User: The target is a nucleotidyltransferase from Verrucomicrobiota: MKNKHTILQIIRGIEPEIRDFGVANLWMFGSAARDETIIHDVDFLVEFVDRPSFMAFMNLKFFLEEKIGMPVDLFTKQSCPDRFMRRIKSDLLHVA

The starting antibody Fv, numbered sequentially along each chain, is: VH: EVQLVESGGGLVQPGGSLRLSCAASGFEDDDGVTHWVRQAPGKGLEWVAYILLGSGSTSYADSVKGRFTISADTSKNTAYLQMNSLRAEDTAVYYCARLGDYGAFPTDYWGQGTLVTVSS VL: DIQMTQSPSSLSASVGDRVTITCRASQSVRSRVAWYQQKPGKAPKLLIYSKISDLSGVPSRFSGSRSGTDFTLTISSLQPEDFATYYCQQEYSTDFELTFGQGTKVEIK

Folding the sequences together gives this model.
């Protein structure tokens, strides 16, 4: 199980590959962003330069899971309902 | 509006064949995943198969491998489930579905279901 | 392969009760769980995706939680319209294969 610092180091090391997926911005949120004692998964909010295909989105999710070695929940900023965005706003940590 | 509509269900004898259709409308992107999920009378949900619409890649539950074939015609926005060598235990309502989320927040789409009865 | 063990298989409860349904994933570390509600004669409807309970049209009394490989659906105050069968489902286990739990039938006393 990895902590916030280790996860951020991994993300920093793979930033060029993240950009190759067409990512404009990536934020972490939830228990990992709050650096909780027990982190079971890593939550990301992503903004793409252009709307991704289904497989482009899924391939980014699988890539992050592979590199981090933990389950990843991935959401596009564009598609999140306002209620969800309000709930996570205070947790958002810009990571790429 | 986004819709999935199944058709092709009916009564068939053991050993027979049937082809189900799943017509999709209102989806903006065609490279997602279409599933077939079935439910025997009074029983739970059972995943049957998927197809990746972009690549044509498929996968099947062990219970149907070698007997069922999923395919798609993207020009008609329609997926198919060809069911061969049907058995009594294949009797179920068959749903087509797009589950999980595509580039977005989680959302599910289900058809209304089509009944397949395998009986003498 | 991946199995989802859901419990209980059925329960009876009164309006206002707190109801808890549990689903255990097998040893797959990448498992996520969705929860579906199915009313008689209808297609299933997504209630909870992983631990996300902000889905459109889903009452706030439904919530999901996780502890290791144990996933829990909670209905904080059962209502008459919650009479249904609930399924957990693992999404994206190895590719896009799905696995459903066997279901939990919730009956209102």
């Amino acid at each position: 199980m990895k902590n916030k610092h280790t996860i951020l180091q991994i993300i920093r090391g793979i930033e060029p590959e993240i950009r190759d997926f067409g990512v404009a911005n990536l934020w972490m949120f939830g228990s990992a962003a709050r650096d909780e004692t027990i982190i079971h998964d890593v939550d990301f909010l992503v903004e793409f330069v252009d709307r991704p295909s289904f497989m482009a989105f899924m391939n980014l999710k699988f890539f992050l899971e592979e590199k981090i070695g933990m389950p990843v929940d991935l959401f596009t900023k564009q598609s999140c309902p306002d209620r969800f965005m309000r709930r996570i706003k205070s947790d958002l940590l810009h990571v790429a | 509006e986004v819709q999935l509509v199944e058709s092709g269900g009916g009564l068939v004898q053991p050993g027979g064949s049937l082809r189900l259709s799943c017509a999709a409308s209102g989806f903006e992107d065609d490279d997602g995943v279409t599933h077939w999920v079935r439910q025997a009378p009074g029983k739970g949900l059972e995943w049957v198969a998927y197809i990746l619409l972009g690549s044509g890649s498929t996968s099947y539950a062990d219970s149907v491998k070698g007997r069922f074939t999923i395919s798609a015609d993207t020009s008609k926005n329609t997926a198919y489930l060809q069911m061969n060598s049907l058995r009594a235990e294949d009797t179920a309502v068959y749903y087509c579905a797009r589950l999980g989320d595509y580039g977005a927040f989680p959302t599910d789409y289900w058809g209304q279901g089509t009944l397949v009865t395998v009986s003498s | 392969d991946i199995q989802m063990t859901q419990s209980p298989s059925s329960l009876s409860a009164s309006v206002g009760d707190r109801v808890t349904i549990t689903c255990r994933a097998s040893q797959s570390v990448r498992s996520r769980v969705a929860w579906y509600q199915q009313k008689p004669g209808k297609a299933p409807k997504l209630l909870i995706y992983s631990k996300i309970s902000d889905l459109s049209g889903v009452p706030s009394r439904f919530s999901g939680s996780r502890s290791g490989t144990d996933f829990t659906l909670t209905i904080s105050s059962l209502q008459p319209e919650d009479f249904a069968t609930y399924y957990c489902q693992q999404e994206y286990s190895t590719d896009f294969e799905l696995t459903f739990g066997q279901g939990t039938k919730v009956e209102i006393k």

Expert: Every structure and outcome here comes from comparing predicted interfaces, not from measurement.

User: VL R30, in CDR-L1, grazes target E65, G69 and P71. Would the R30K design bind better or worse than the start?

Expert: Neither; it is predicted to be about the same, so the start remains the incumbent. The lysine finds no lasting contact, suggesting this position contributes little.

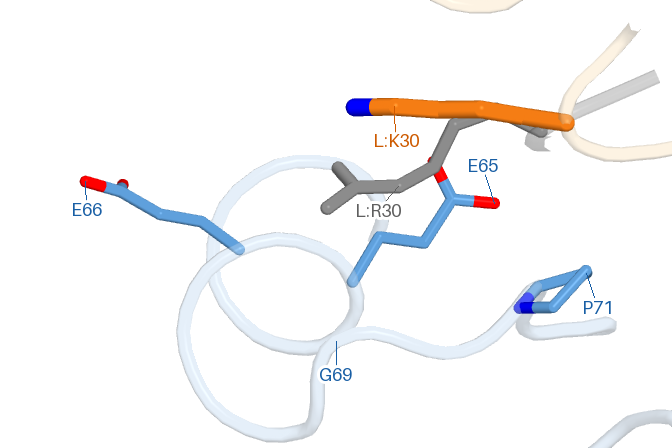
VL R30K near target E65, E66, G69 and P71, with the old side chain gray, the new one orange and target residues blue. Here and below, any dashes link polar atoms that lie close in one sampled model; the text goes by what most predictions agree on, which may be fewer bonds.

User: VH A104 in CDR-H3 brushes target F57, L74, F75, T76 and S79, while VL I52 in CDR-L2 rests against target F75 and F84. Is binding impaired by VH A104G + VL I52F?

Expert: Not at all; predicted binding is enhanced, making this the incumbent. VL F52 keeps both aromatic partners, and VH G103 gains a backbone hydrogen bond with target T76, though some contacts elsewhere disappear. Glycine may free the loop and phenylalanine may fill more space, but neither change is isolated.

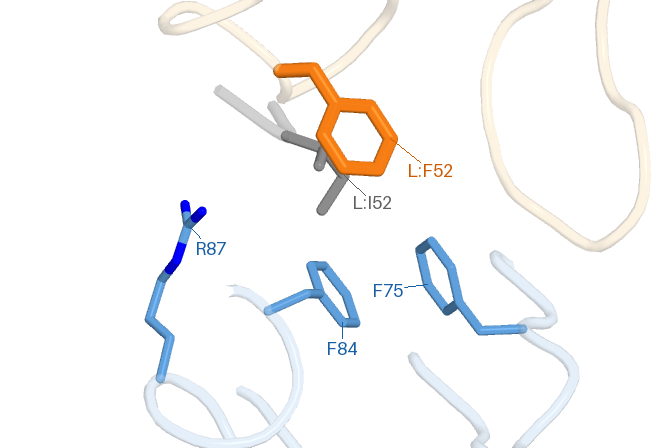
VL I52F beside target F75, F84 and R87.

User: VL T94 in CDR-L3 just reaches target F62. T94R: keep or toss?

Expert: Keep; modelled binding improves. Arginine only skims target F62 and E65, so contacts explain little, though attraction to the glutamate may help.

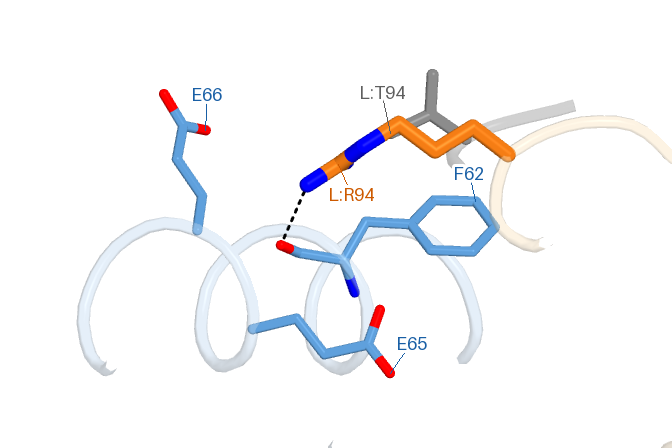
VL T94R beside target F62, E65 and E66.

User: VH G103 in CDR-H3 has that backbone bond with target T76. Would G103Q bind better or worse than the incumbent?

Expert: Better, by prediction, and it carries forward. Glutamine retains the bond, packs against target T76 and adds hydrogen bonds to T76 and S79. Its amide probably suits these hydroxyl-bearing residues.

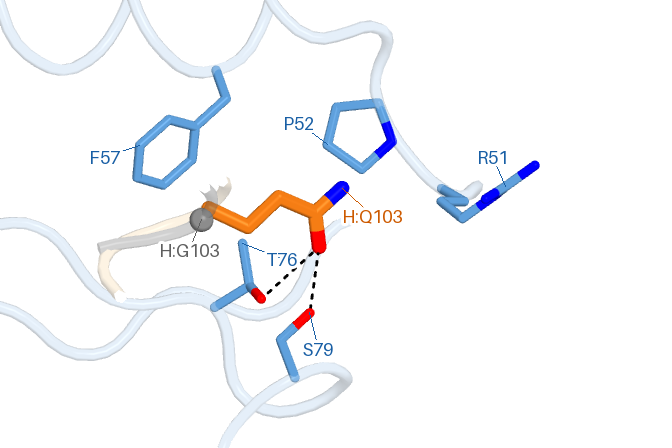
VH G103Q among target R51, P52, F57, T76 and S79.

User: VH L52 in CDR-H2 lies against target F54 and M55; VL S56 in CDR-L2 has no stable partner. Is binding impaired by VH L52Y + VL S56D?

Expert: Yes, predicted binding is impaired, so the incumbent stays. Tyrosine adds a hydrogen bond to the target M55 backbone and aspartate forms a salt bridge with target R83. However, VH D31 loses its packing on target F54, and VL F96 on target M58. Those losses may outweigh the polar gains, and either change could be responsible.

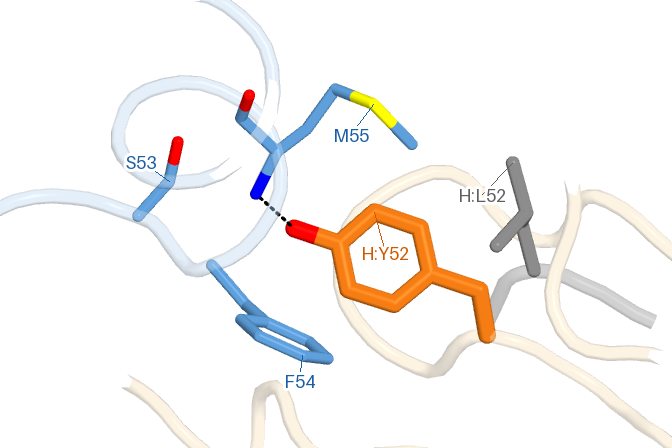
VH L52Y beside target S53, F54 and M55.

User: VH Y102 in CDR-H3 leans on target F54. Y102D: keep or toss?

Expert: Either. Computed binding is unaffected, and tyrosine stays. Aspartate gives up the contact, perhaps tolerably because other binder residues also cover target F54.

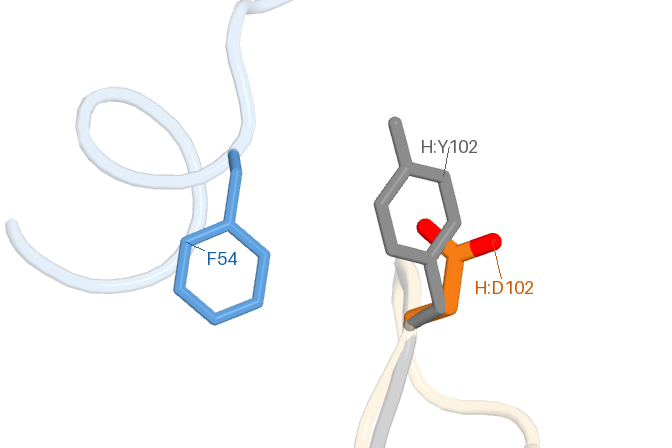
VH Y102D beside target F54.

User: VH L52 still contacts target F54 and M55, and VL R32 in CDR-L1 forms a salt bridge with target D73. Would VH L52I + VL R32K bind better or worse?

Expert: Better in the prediction, giving a new incumbent. Isoleucine keeps both partners, lysine only grazes target K61 and D73, and VH Q103 gains packing against target F57. A snugger fit may offset the lost salt bridge, but the credit belongs to the pair.

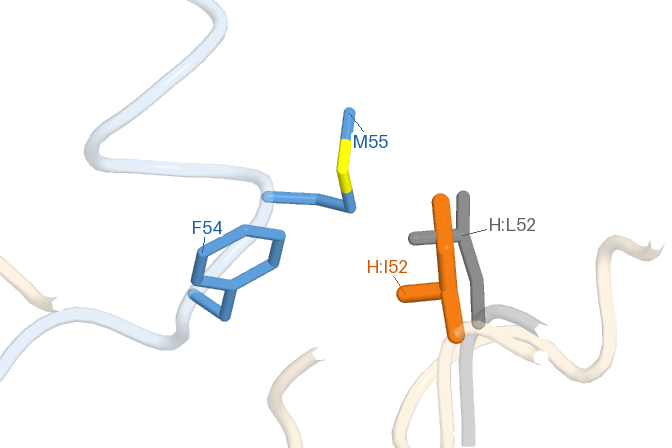
VH L52I beside target F54 and M55.

User: VH F105 in CDR-H3 nestles among target F75, S79, C80, P81 and F84. Is binding impaired by F105Y?

Expert: Yes, predicted binding is severely impaired, so phenylalanine stays. Tyrosine loses target F75, and VH Q103 loses its packing on target F57 as its hydrogen bonds rearrange. This largely nonpolar pocket probably cannot take the extra hydroxyl without shifting the loop.

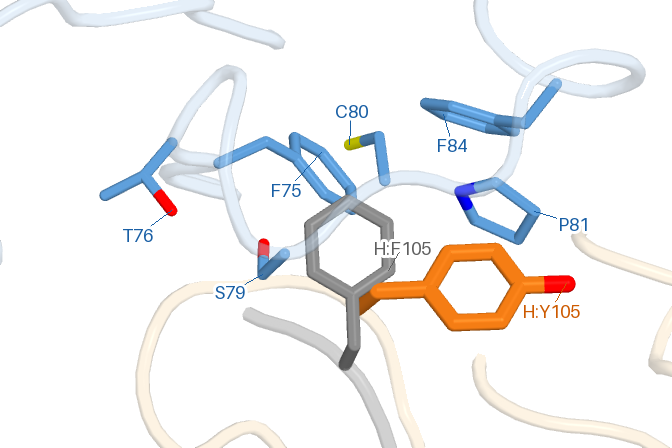
VH F105Y among target F75, T76, S79, C80, P81 and F84.

User: VH D101 in CDR-H3 lightly touches target F54. D101S: keep or toss?

Expert: Either. Predicted binding holds level, and the incumbent stands. Serine makes the same faint contact, so the charge seems dispensable.

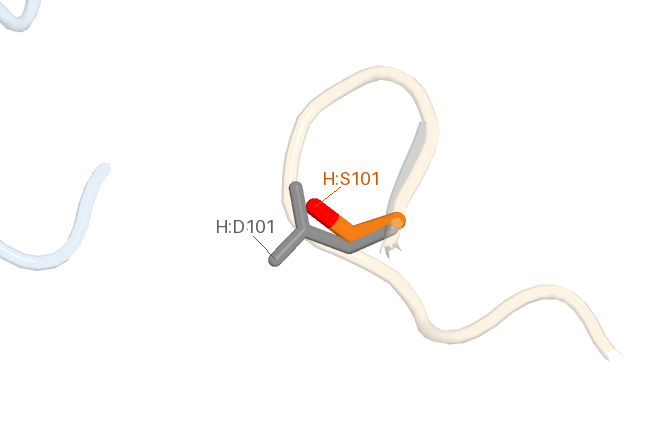
VH D101S, with no target residue close enough to draw.

User: With VH D101 skimming target F54 and VH F105 in its pocket, would D101W + F105W bind better or worse?

Expert: Far worse, as modelled, so neither is kept. VH W101 reaches target F57, M58 and K61, and VH W105 retains the pocket contacts. Yet VH Q103 loses target F57 and its backbone-to-backbone bond with target T76, while VH I52 loses target F54. One or both bulky rings may displace their neighbours.

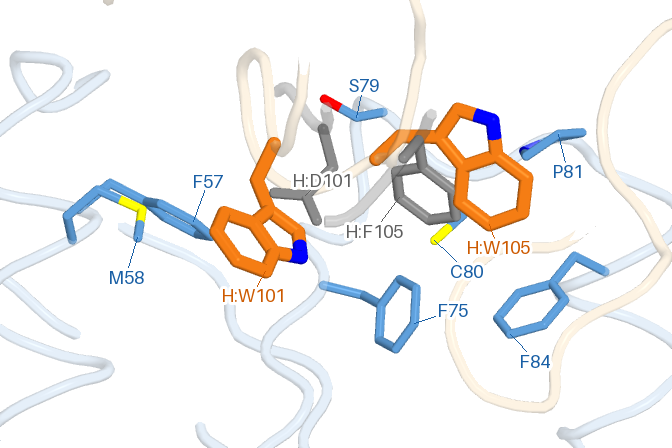
VH D101W + F105W among target F57, M58, F75, S79, C80, P81 and F84.

User: VL S93 in CDR-L3 brushes target K61 and F62. Is binding impaired by S93T?

Expert: No, it is predicted to be preserved, and serine stays. Threonine also grazes target E65, but these contacts seem too light to matter.

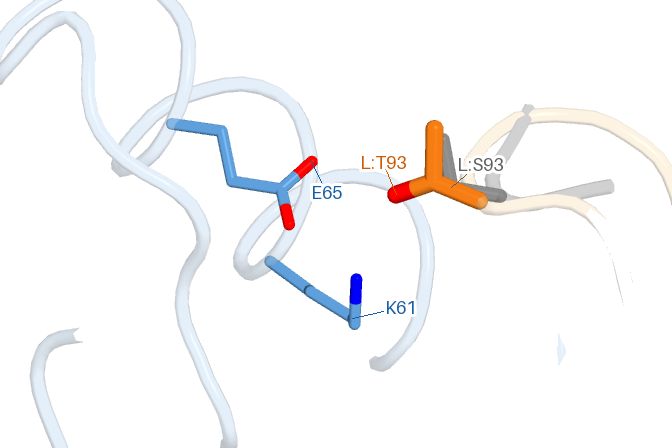
VL S93T near target K61 and E65.

User: VH D29 in CDR-H1 just reaches target R51, and VL S93 still brushes target K61 and F62. VH D29N + VL S93T: keep or toss?

Expert: Either. Expected binding is about the same, leaving the incumbent in place. Asparagine has no lasting partner and threonine only skims target F62, so both positions look peripheral.

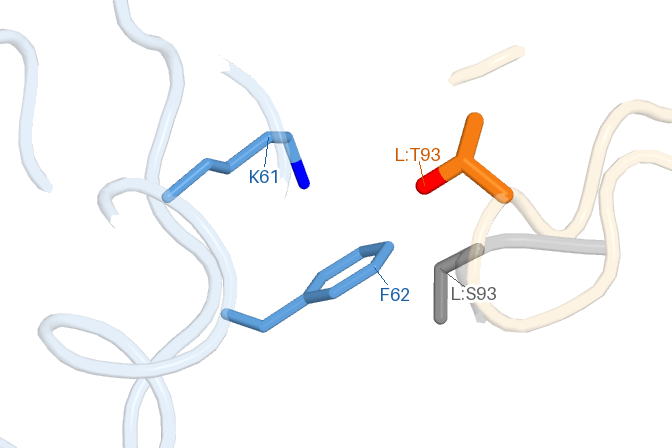
VL S93T near target K61 and F62.

User: VH Q103 packs against target F57 and T76 and hydrogen-bonds to T76 and S79. Would Q103T bind better or worse?

Expert: Far worse by prediction, so glutamine stays. Threonine keeps the backbone bond and rests against target T76 and S79, but loses F57 and the side-chain hydrogen bonds. Its short, branched shape probably fits poorly.

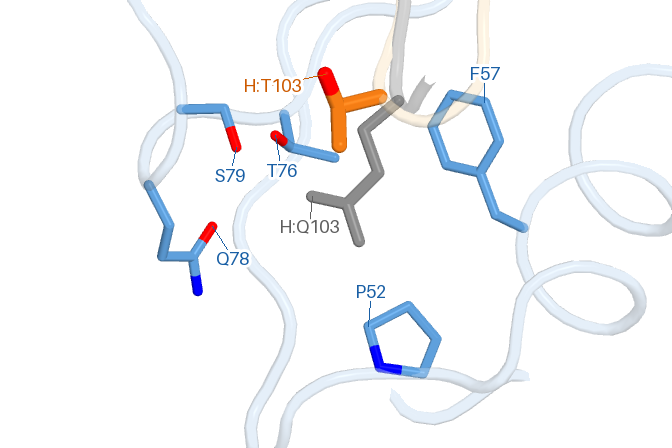
VH Q103T among target P52, F57, T76, Q78 and S79.

User: VH Q103 holds target F57, T76 and S79, and VH F105 fills the neighbouring pocket. Is binding impaired by Q103I + F105Y?

Expert: Yes, computed binding falls sharply, and both are dropped. Isoleucine meets target P52, F54 and F57 but can hydrogen-bond only through its backbone. Tyrosine keeps just target S79 and P81. Since VH F105Y is very costly alone, isoleucine's share is unclear.

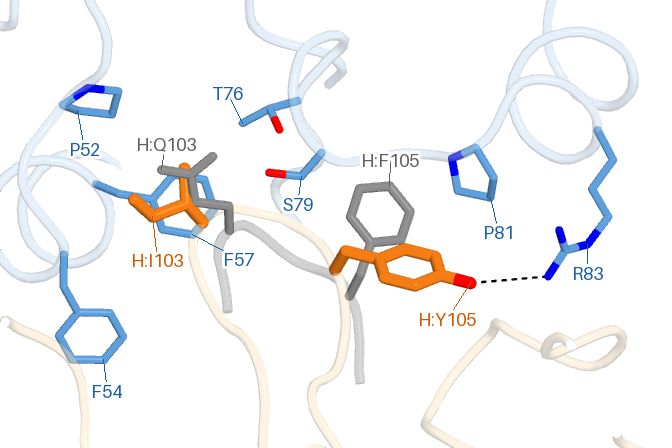
VH Q103I + F105Y among target P52, F54, F57, T76, S79, P81 and R83.

User: VH Q103 has those same partners, while VL R94 now packs against target F62 and hydrogen-bonds to its backbone. VH Q103G + VL R94T: keep or toss?

Expert: Toss; predicted binding worsens. Glycine retains only the backbone bond with target T76, and threonine hardly reaches target F62. This undoes two earlier gains, probably by removing those side-chain contacts.

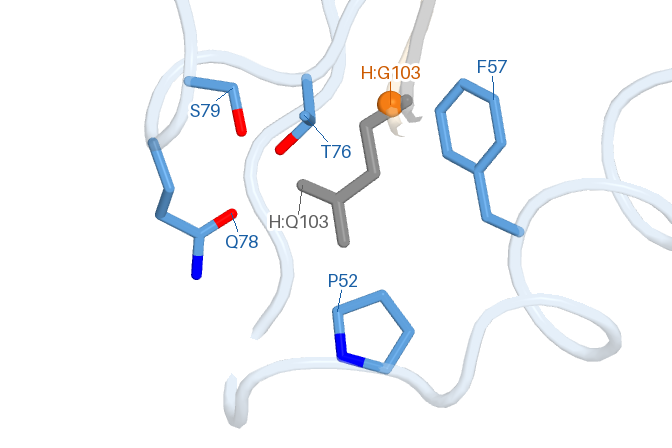
VH Q103G among target P52, F57, T76, Q78 and S79.

User: Which design is best overall?

Expert: The incumbent, carrying VH L52I + G103Q + A104G and VL R32K + I52F + T94R, is predicted to bind far better than the start: VH: EVQLVESGGGLVQPGGSLRLSCAASGFEDDDGVTHWVRQAPGKGLEWVAYIILGSGSTSYADSVKGRFTISADTSKNTAYLQMNSLRAEDTAVYYCARLGDYQGFPTDYWGQGTLVTVSS VL: DIQMTQSPSSLSASVGDRVTITCRASQSVRSKVAWYQQKPGKAPKLLIYSKFSDLSGVPSRFSGSRSGTDFTLTISSLQPEDFATYYCQQEYSRDFELTFGQGTKVEIK

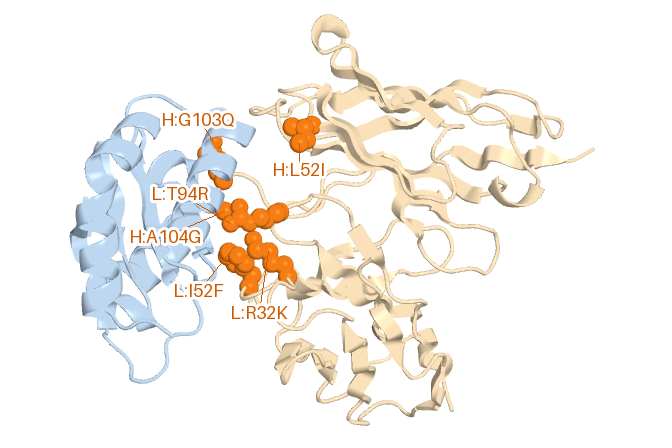
The whole final complex, with the target pale blue, the binder pale orange and side chains that differ from the start as orange spheres.

User: What does this target want from a binder?

Expert: The predictions favor covering two hydrophobic patches. Around target F75 and F84, they favor phenylalanine at VH 105, with VL F52 alongside. Target F54 and M55 take nonpolar side chains, here VH I52 and VL F96.

They also favor a long, polar glutamine at VH 103 to hydrogen-bond with target T76 and S79, and arginine at VL 94 beside target F62. Complementary charges complete the modelled interface, though they are never varied: VL K51 meets target D41, D43 and D73, and VL D54 meets target R83 and R87.

The predictions argue against tyrosine at VH 105, threonine at VH 103, paired tryptophans at VH 101 and 105, and VH L52Y + VL S56D. Added contacts do not reliably help when existing ones are disturbed.